# Editing a nanobody against a YCII-related domain-containing protein

Target, a YCII-related domain-containing protein from Bacteroidota: MKEQYLLIARDGKDAGAEERRLNVRPRHLDKIRELKRSGEFLFGGAILDESGIMRGSMILYEVSDRARLDEILKDEPYISGGVWKDIEIVPFRLAKTDF

Starting nanobody, numbered sequentially: QVQLQESGGGLVQAGGSLRLSCVASGRTYGLPLFVWFRQAPGKERKFVAAINPGGTKYAESVKGRFTISRDNAKNTVHLQMNSLKPEDTAVYYCHSEDDETFEDYWGKGTQVTVSS

Predicted starting complex, target first:
């Protein structure tokens, strides 16, 4: 049985936040591709401000349980690199439109 | 599928200028973000400059000296580097992303060497 979790994260509001995200981003994408291959990343993207600048992230995970998600987050470059400053995680159920 | 090729590197004296180019080829439609990174020997890769439809961003160490620009008709991104310093010596890499697949693309890099 798999569980879905929606992560909504916001970057720091300091002047260095965008540069920090851009510097770390290739490592984040490496981890996302790893999770995509394991089936644990369903989709996600950057949350933009009104000017189109990345200020956060949204990710839908599908994992065995919350403990597995916690393991994934310990290895998340946006966390270890200080990009995400505010993180919300909620249980989720993606609506399916095909069979 | 997407290939990035940098050019314009070389040896230059401090205070001089260089213009780097990054030509994107292959399936390049809709690549919104291009980023220049640089890596000095024995150091981690560092962000230099980025361009997307919303504008440009620069690392503090290059602000006012470097300018990133984009020619969509030629699928080319440029980095104009003025007032070069020895600490700008590095291999400069062009980077872009495919938003639909989370694939990213790197050029092979171009060496910039600034002598004192």
């Amino acid at each position: 049985m798999k569980e879905q979790y929606l992560l909504i994260a916001r970057d720091g509001k300091d002047a260095g936040a965008e540069e920090r995200r851009l510097n770390v981003r290739p490592r984040h994408l490496d981890k996302i591709r790893e999770l995509k291959r394991s089936g644990e990343f369903l989709f996600g993207g950057a949350i933009l401000d009104e000017s189109g600048i990345m200020r956060g992230s949204m990710i839908l995970y599908e994992v065995s349980d919350r403990a597995r998600l916690d393991e994934i987050l310990k290895d998340e470059p946006y966390i270890s690199g200080g990009v995400w400053k505010d993180i919300e995680i909620v249980p989720f159920r993606l609506a399916k439109t095909d069979f | 599928q997407v290939q990035l090729q940098e050019s314009g590197g070389g040896l230059v004296q401090a205070g001089g200028s260089l213009r780097l180019s990054c030509v994107a080829s292959g399936r390049t439609y809709g690549l919104p973000l291009f980023v220049w990174f640089r890596q000095a020997p024995g150091k981690e890769r560092k962000f230099v400059a980025a361009i997307n439809p919303g504008g440009t961003k620069y690392a503090e160490s290059v602000k006012g000296r470097f300018t990133i620009s984009r020619d969509n008709a030629k699928n080319t991104v440029h980095l104009q580097m003025n007032s070069l310093k020895p600490e700008d010596t590095a291999v400069y890499y062009c980077h872009s992303e495919d938003d639909e697949t989370f694939e990213d693309y790197w050029g092979k890099g171009t060496q910039v060497t600034v002598s004192s």

Every structure and binding outcome here was computed rather than measured.

## P32G/F102L

Introducing P32G/F102L into the binder increased its predicted affinity. In CDR3, L102 kept the phenylalanine's contact with target F41 and its backbone hydrogen bond to target R33, and also reached target I32. Position 32 in CDR1 made no lasting contact before or after. Leucine may have fitted this hydrophobic patch better, though neither edit was tested alone. This mutant became the parent.

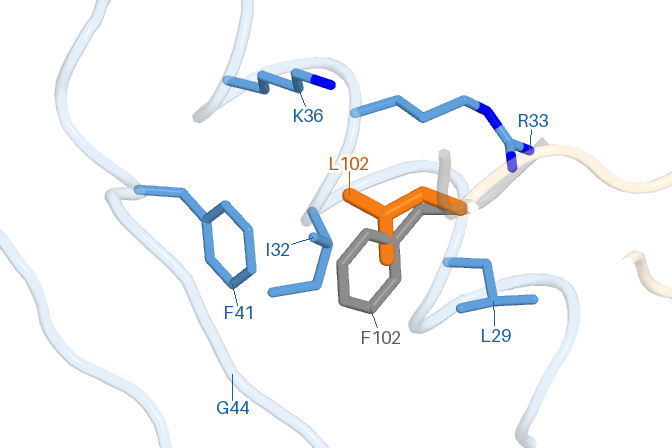
F102L, with the old side chain in gray, the new one in orange, and target residues including I32, R33 and F41 in blue. These views use one predicted model apiece and draw its polar contacts as dashes; the text counts only contacts that most of the models share.

## E97D/D104G

With E97D/D104G, predicted binding was flat against the parent, which was retained. The shorter D97 still formed a salt bridge with target R25 and touched target L29. G104 gave up a salt bridge with target R33 and packing against L29, but also removed a negative charge near target D30. Those effects may have offset each other.

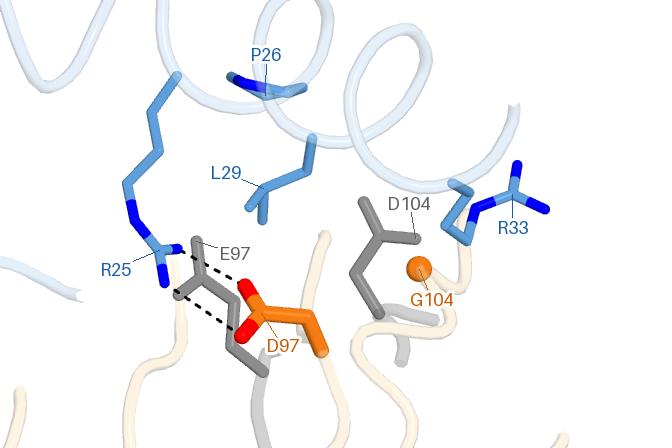
E97D/D104G beside target R25, L29 and R33.

## A50L/D104F

Upon A50L/D104F, the complex was predicted to form less readily, and the parent stayed. L50 in CDR2 pressed against target L22, which alanine had only grazed. F104 lay against target L29, D30 and R33 but could not keep the salt bridge. Elsewhere, binder F37, F47 and K57 lost contact with target N23, E19 and L22, respectively, suggesting that the added bulk shifted the binder.

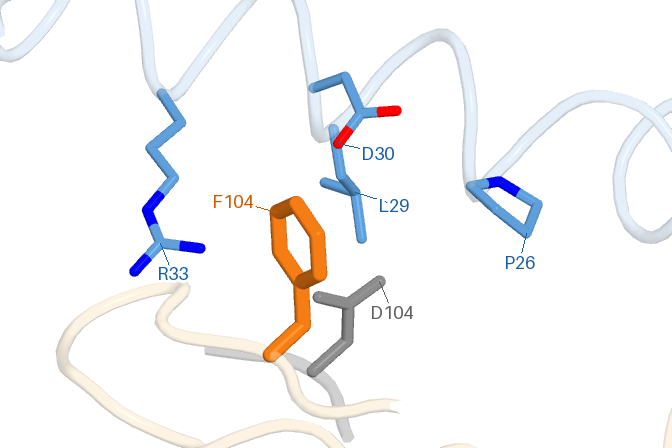
D104F among target L29, D30 and R33.

## L33G/E97M/E103T

Introducing L33G/E97M/E103T sharply decreased predicted affinity, and the edits were dropped. In the parent, E97 paired with target R25, while L33 and E103 only brushed target L22 and R33. Methionine cannot form that salt bridge, and glycine may have loosened CDR1. The mutant could not be placed reliably on the target, however, so the cause remained uncertain.

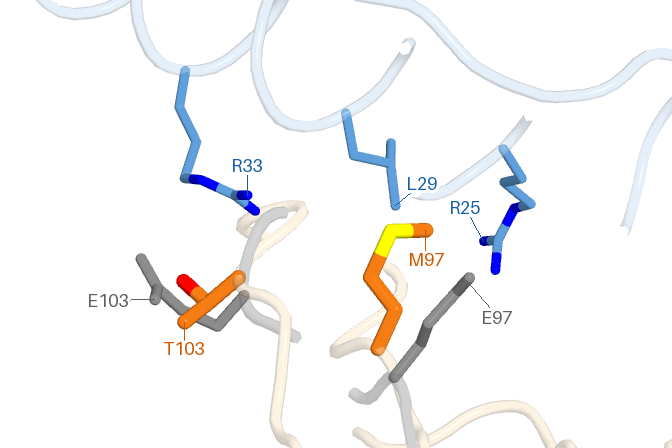
E97M/E103T with target R25, L29 and R33.

## E97Y/L102Q/D104Y

E97Y/L102Q/D104Y left modelled binding level with the parent and was not kept. Both tyrosines gave up salt bridges, but Y97 still rested against target R25 and L29, and Y104 hydrogen-bonded to target D30 and R33. Q102 exchanged the hydrophobic patch for a hydrogen bond to target K36, while binder E103 took over the salt bridge with R33. The new polar contacts plausibly made up for the losses.

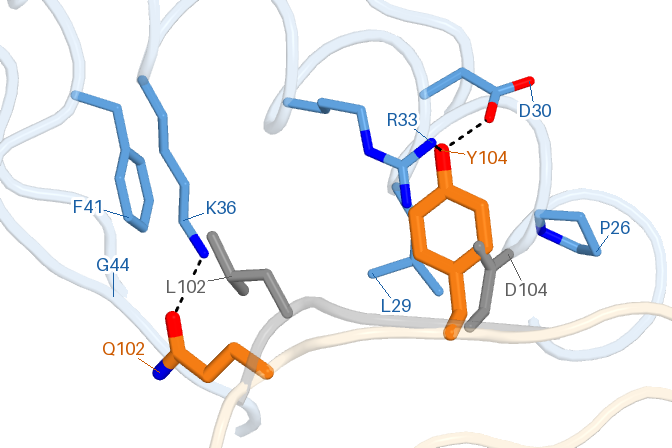
L102Q/D104Y near target D30, R33, K36 and F41.

## D104R

Upon D104R, the complex was predicted to form far less readily, so the parent was retained. Aspartate had paired with target R33, and arginine put a positive charge in its place. Repulsion was a plausible cause, although there was no dependable model of this complex to confirm it.

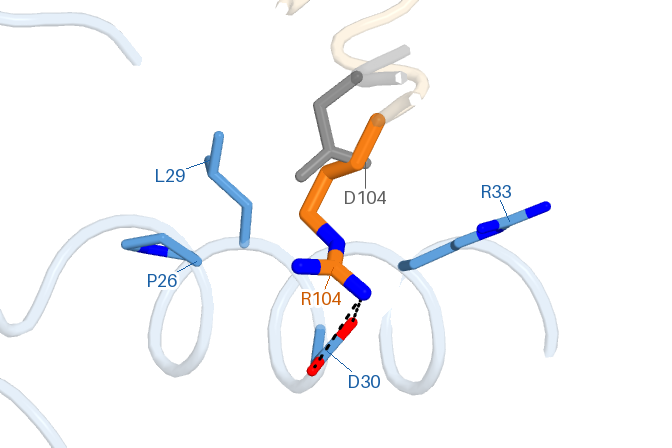
D104R with target L29, D30 and R33.

## L102R/D104S

Introducing L102R/D104S decreased predicted affinity, and neither edit was kept. R102 lost leucine's contacts with target I32 and F41 and sat near the similarly charged target R25. S104 only skimmed target R33, and binder F37, F47 and K57 also lost contacts. Charge repulsion and poorer packing may both have contributed.

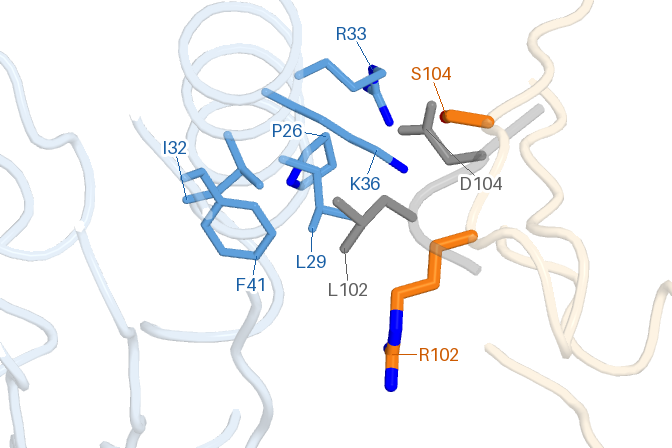
L102R/D104S near target I32, R33 and F41.

## E97D

With E97D alone, computed binding was flat, and the parent stayed. Aspartate preserved glutamate's salt bridge with target R25 and its contact with target L29, so this site apparently accepted either length of acidic side chain.

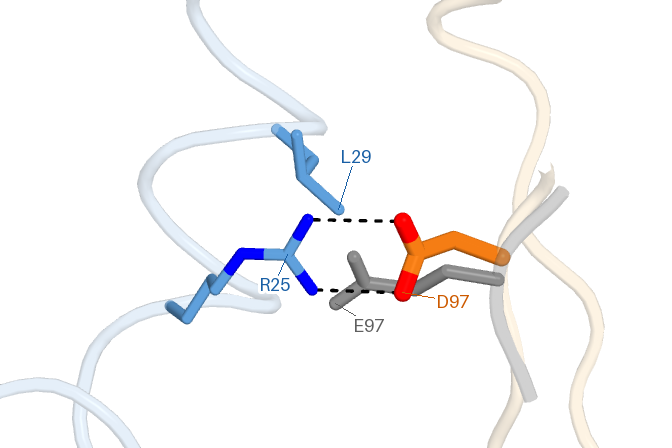
E97D beside target R25 and L29.

## H95W/D104K

Upon H95W/D104K, the modelled complex formed less readily, and the mutant was discarded. W95 extended histidine's contact with target P26 to R25 and L29, and K104 paired with target D30 instead of R33. Meanwhile, binder L102 lost its hold on target I32, R33 and F41. The local gains may have come at the cost of displacing CDR3.

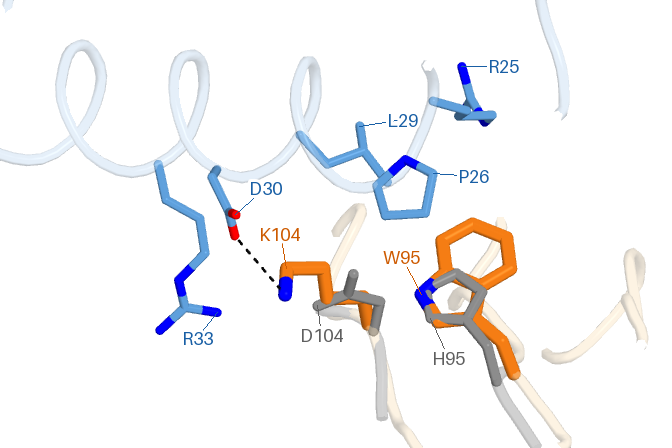
H95W/D104K among target R25, P26, L29, D30 and R33.

## Y29F/K57F/L102Y

Introducing Y29F/K57F/L102Y left predicted affinity about unchanged, so the parent stayed. Binder position 29 remained without a stable contact, and F57 lay against target E18 and L22 as lysine had. Y102 kept leucine's contacts, added target L29 and G44, and hydrogen-bonded to the backbone of target G45. The patch seemed to have room for a ring, but the extra contacts brought no net gain.

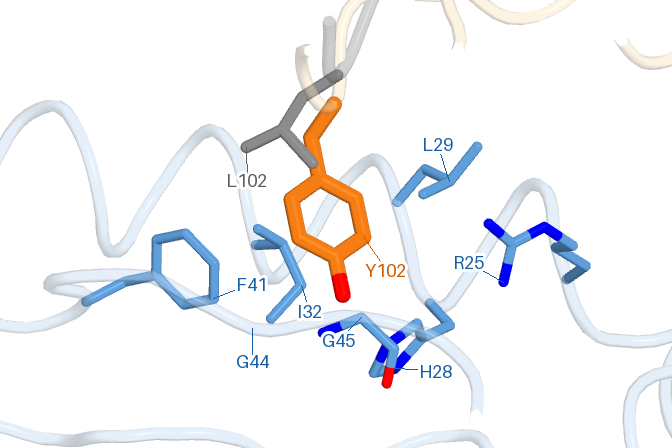
L102Y beside target L29, I32, F41, G44 and G45.

## K57L/L102M/D104V

With K57L/L102M/D104V, predicted binding fell below that of the parent, which was kept. L57 still touched target E18 and L22, M102 target I32 and F41, and V104 target L29. However, target R33 lost both its backbone hydrogen bond from position 102 and its salt bridge from position 104. Hydrophobic packing may have been a poor substitute for these polar links.

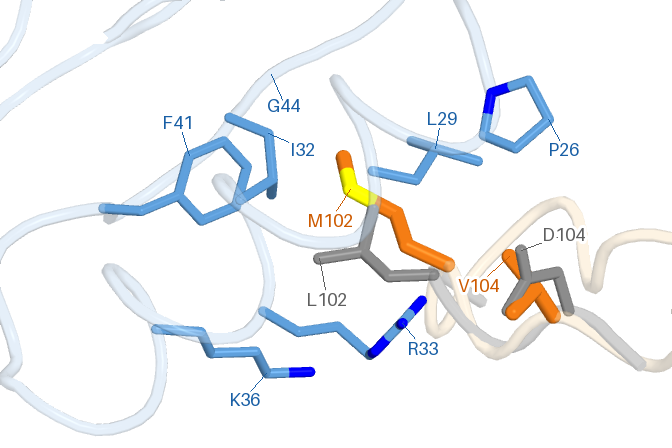
L102M/D104V near target L29, I32, R33 and F41.

## A59I

Upon A59I, the complex was expected to form less readily, and alanine stayed. This CDR2 residue went from grazing target E19 to lying firmly against it. Covering a carboxylate with a nonpolar group can strip away water without supplying a partner, which may explain the loss.

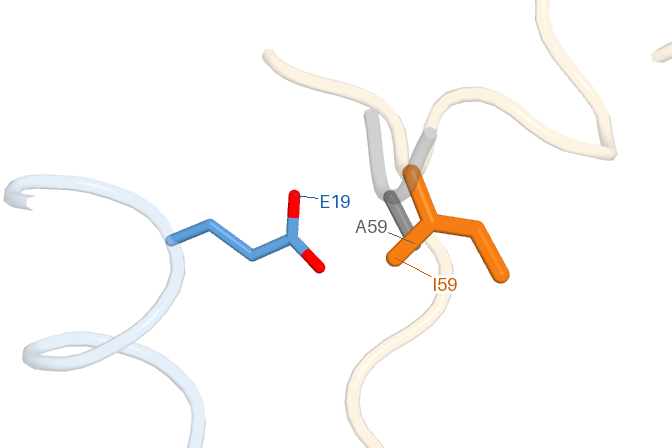
A59I beside target E19.

## N52S/K57H/E103D

Introducing N52S/K57H/E103D left computed affinity much the same, and the edits were not adopted. H57 kept the packing against target E18 and L22 and added a hydrogen bond to E18. Binder position 52 still had no regular partner, and D103, like glutamate, only brushed target R33. Such modest changes were consistent with the outcome.

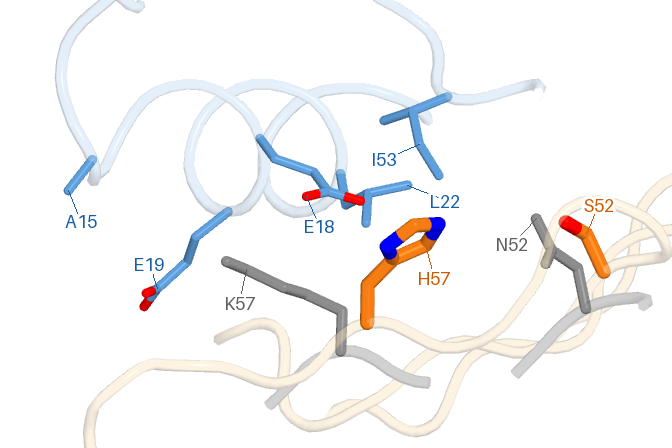
N52S/K57H near target E18, L22 and I53.

## G32I/K57L/E100Y

With G32I/K57L/E100Y, predicted binding was flat, and the parent remained. Binder positions 32 and 100 made no persistent contact before or after. L57 kept its contact with target E18 but lost target L22, suggesting that position 57 tolerated some variation.

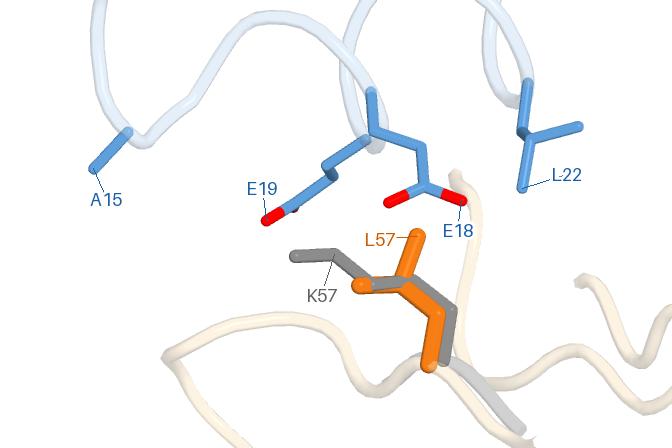
K57L beside target E18, E19 and L22.

## E97G

Upon E97G, the modelled complex formed less readily, and the edit was dropped. Glycine lost the salt bridge with target R25 and the packing against target L29, and a new contact between binder L33 and R25 apparently did not compensate. Since aspartate had been tolerated here, as had tyrosine alongside other edits, occupying this site may have mattered as well as charge.

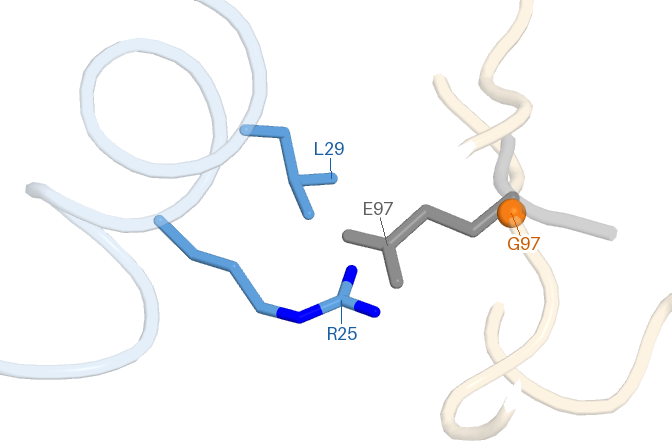
E97G with target R25 and L29.

## G54A/E97D/E103D

Introducing G54A/E97D/E103D increased predicted affinity, and this mutant became the parent. In CDR2, A54 reached target G52, where glycine had made no lasting contact. D97 kept the salt bridge with target R25, and D103 grazed target K36 as well as R33. Binder T101 gained a backbone hydrogen bond to K36, while binder L102 lost its links to target I32 and R33. E97D alone had been neutral, as had a mutant containing E103D, so A54 was a plausible contributor, but it was never isolated.

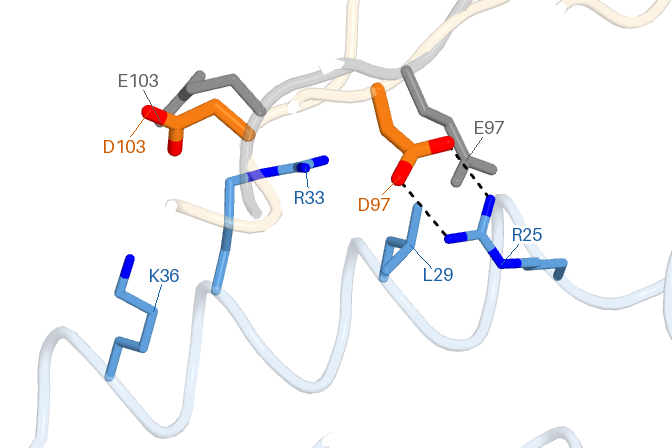
E97D/E103D among target R25, L29, R33 and K36.

## D99E

With D99E, predicted binding rose above that of the new parent, and the edit was kept. Neither acid made a steady target contact at this CDR3 position. Elsewhere, binder A50 settled against target L22, but the contacts did not reveal how the edit helped.

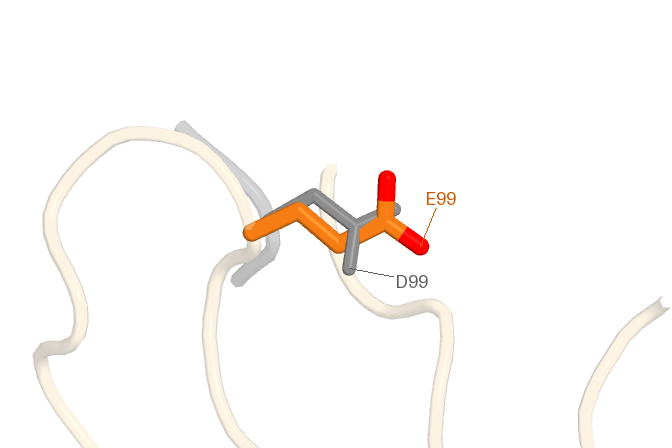
D99E, with no target residue close enough to be drawn.

## P32G/G54A/E97D/D99E/F102L/E103D

The best design combined these edits: QVQLQESGGGLVQAGGSLRLSCVASGRTYGLGLFVWFRQAPGKERKFVAAINPAGTKYAESVKGRFTISRDNAKNTVHLQMNSLKPEDTAVYYCHSDDEETLDDYWGKGTQVTVSS

It was predicted to bind far better than the starting nanobody. Its confidently modelled interface also showed salt bridges from binder K57 to target E18 and from binder D103 to target K36.

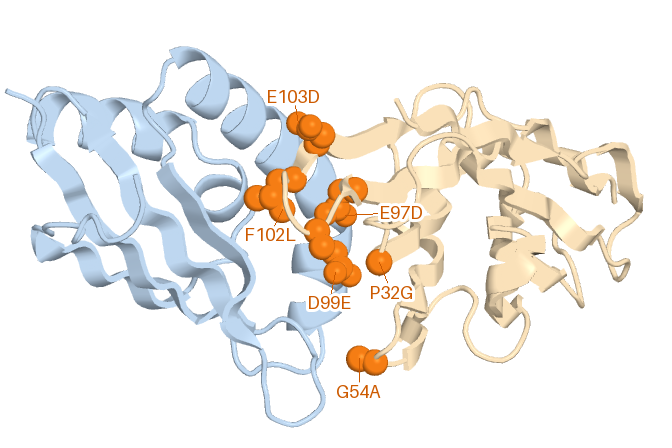
The whole final complex, with the target in pale blue, the binder in pale orange and the side chains that differ from the start as orange spheres.

## What this target wants from a binder

The predictions favored a binder that covered the target's helical surface with both framework and loops. Aromatic framework residues F37, F47 and W106, none of them varied, lay over target E19, L22, N23 and P26, with binder H95 also against P26. In CDR2, the best design had small alanines at 50, 54 and 59, while position 57 accepted several side chains beside target E18.

In CDR3, the predictions favored acids facing the target's basic residues: 97 with R25, 103 with K36 and 104 with R33. D104 was replaceable in some combinations, but no mutant lacking it improved on its parent. Leucine suited position 102, where it ended up against target L29, and tyrosine and glutamine were tolerated alongside other edits.

The predictions argued most directly against arginine at 104, glycine at 97 and isoleucine at 59. Mutants carrying R102 or K104 also fared worse, suggesting that positive charge is best kept out of this stretch. Larger side chains often added contacts without improving predicted binding.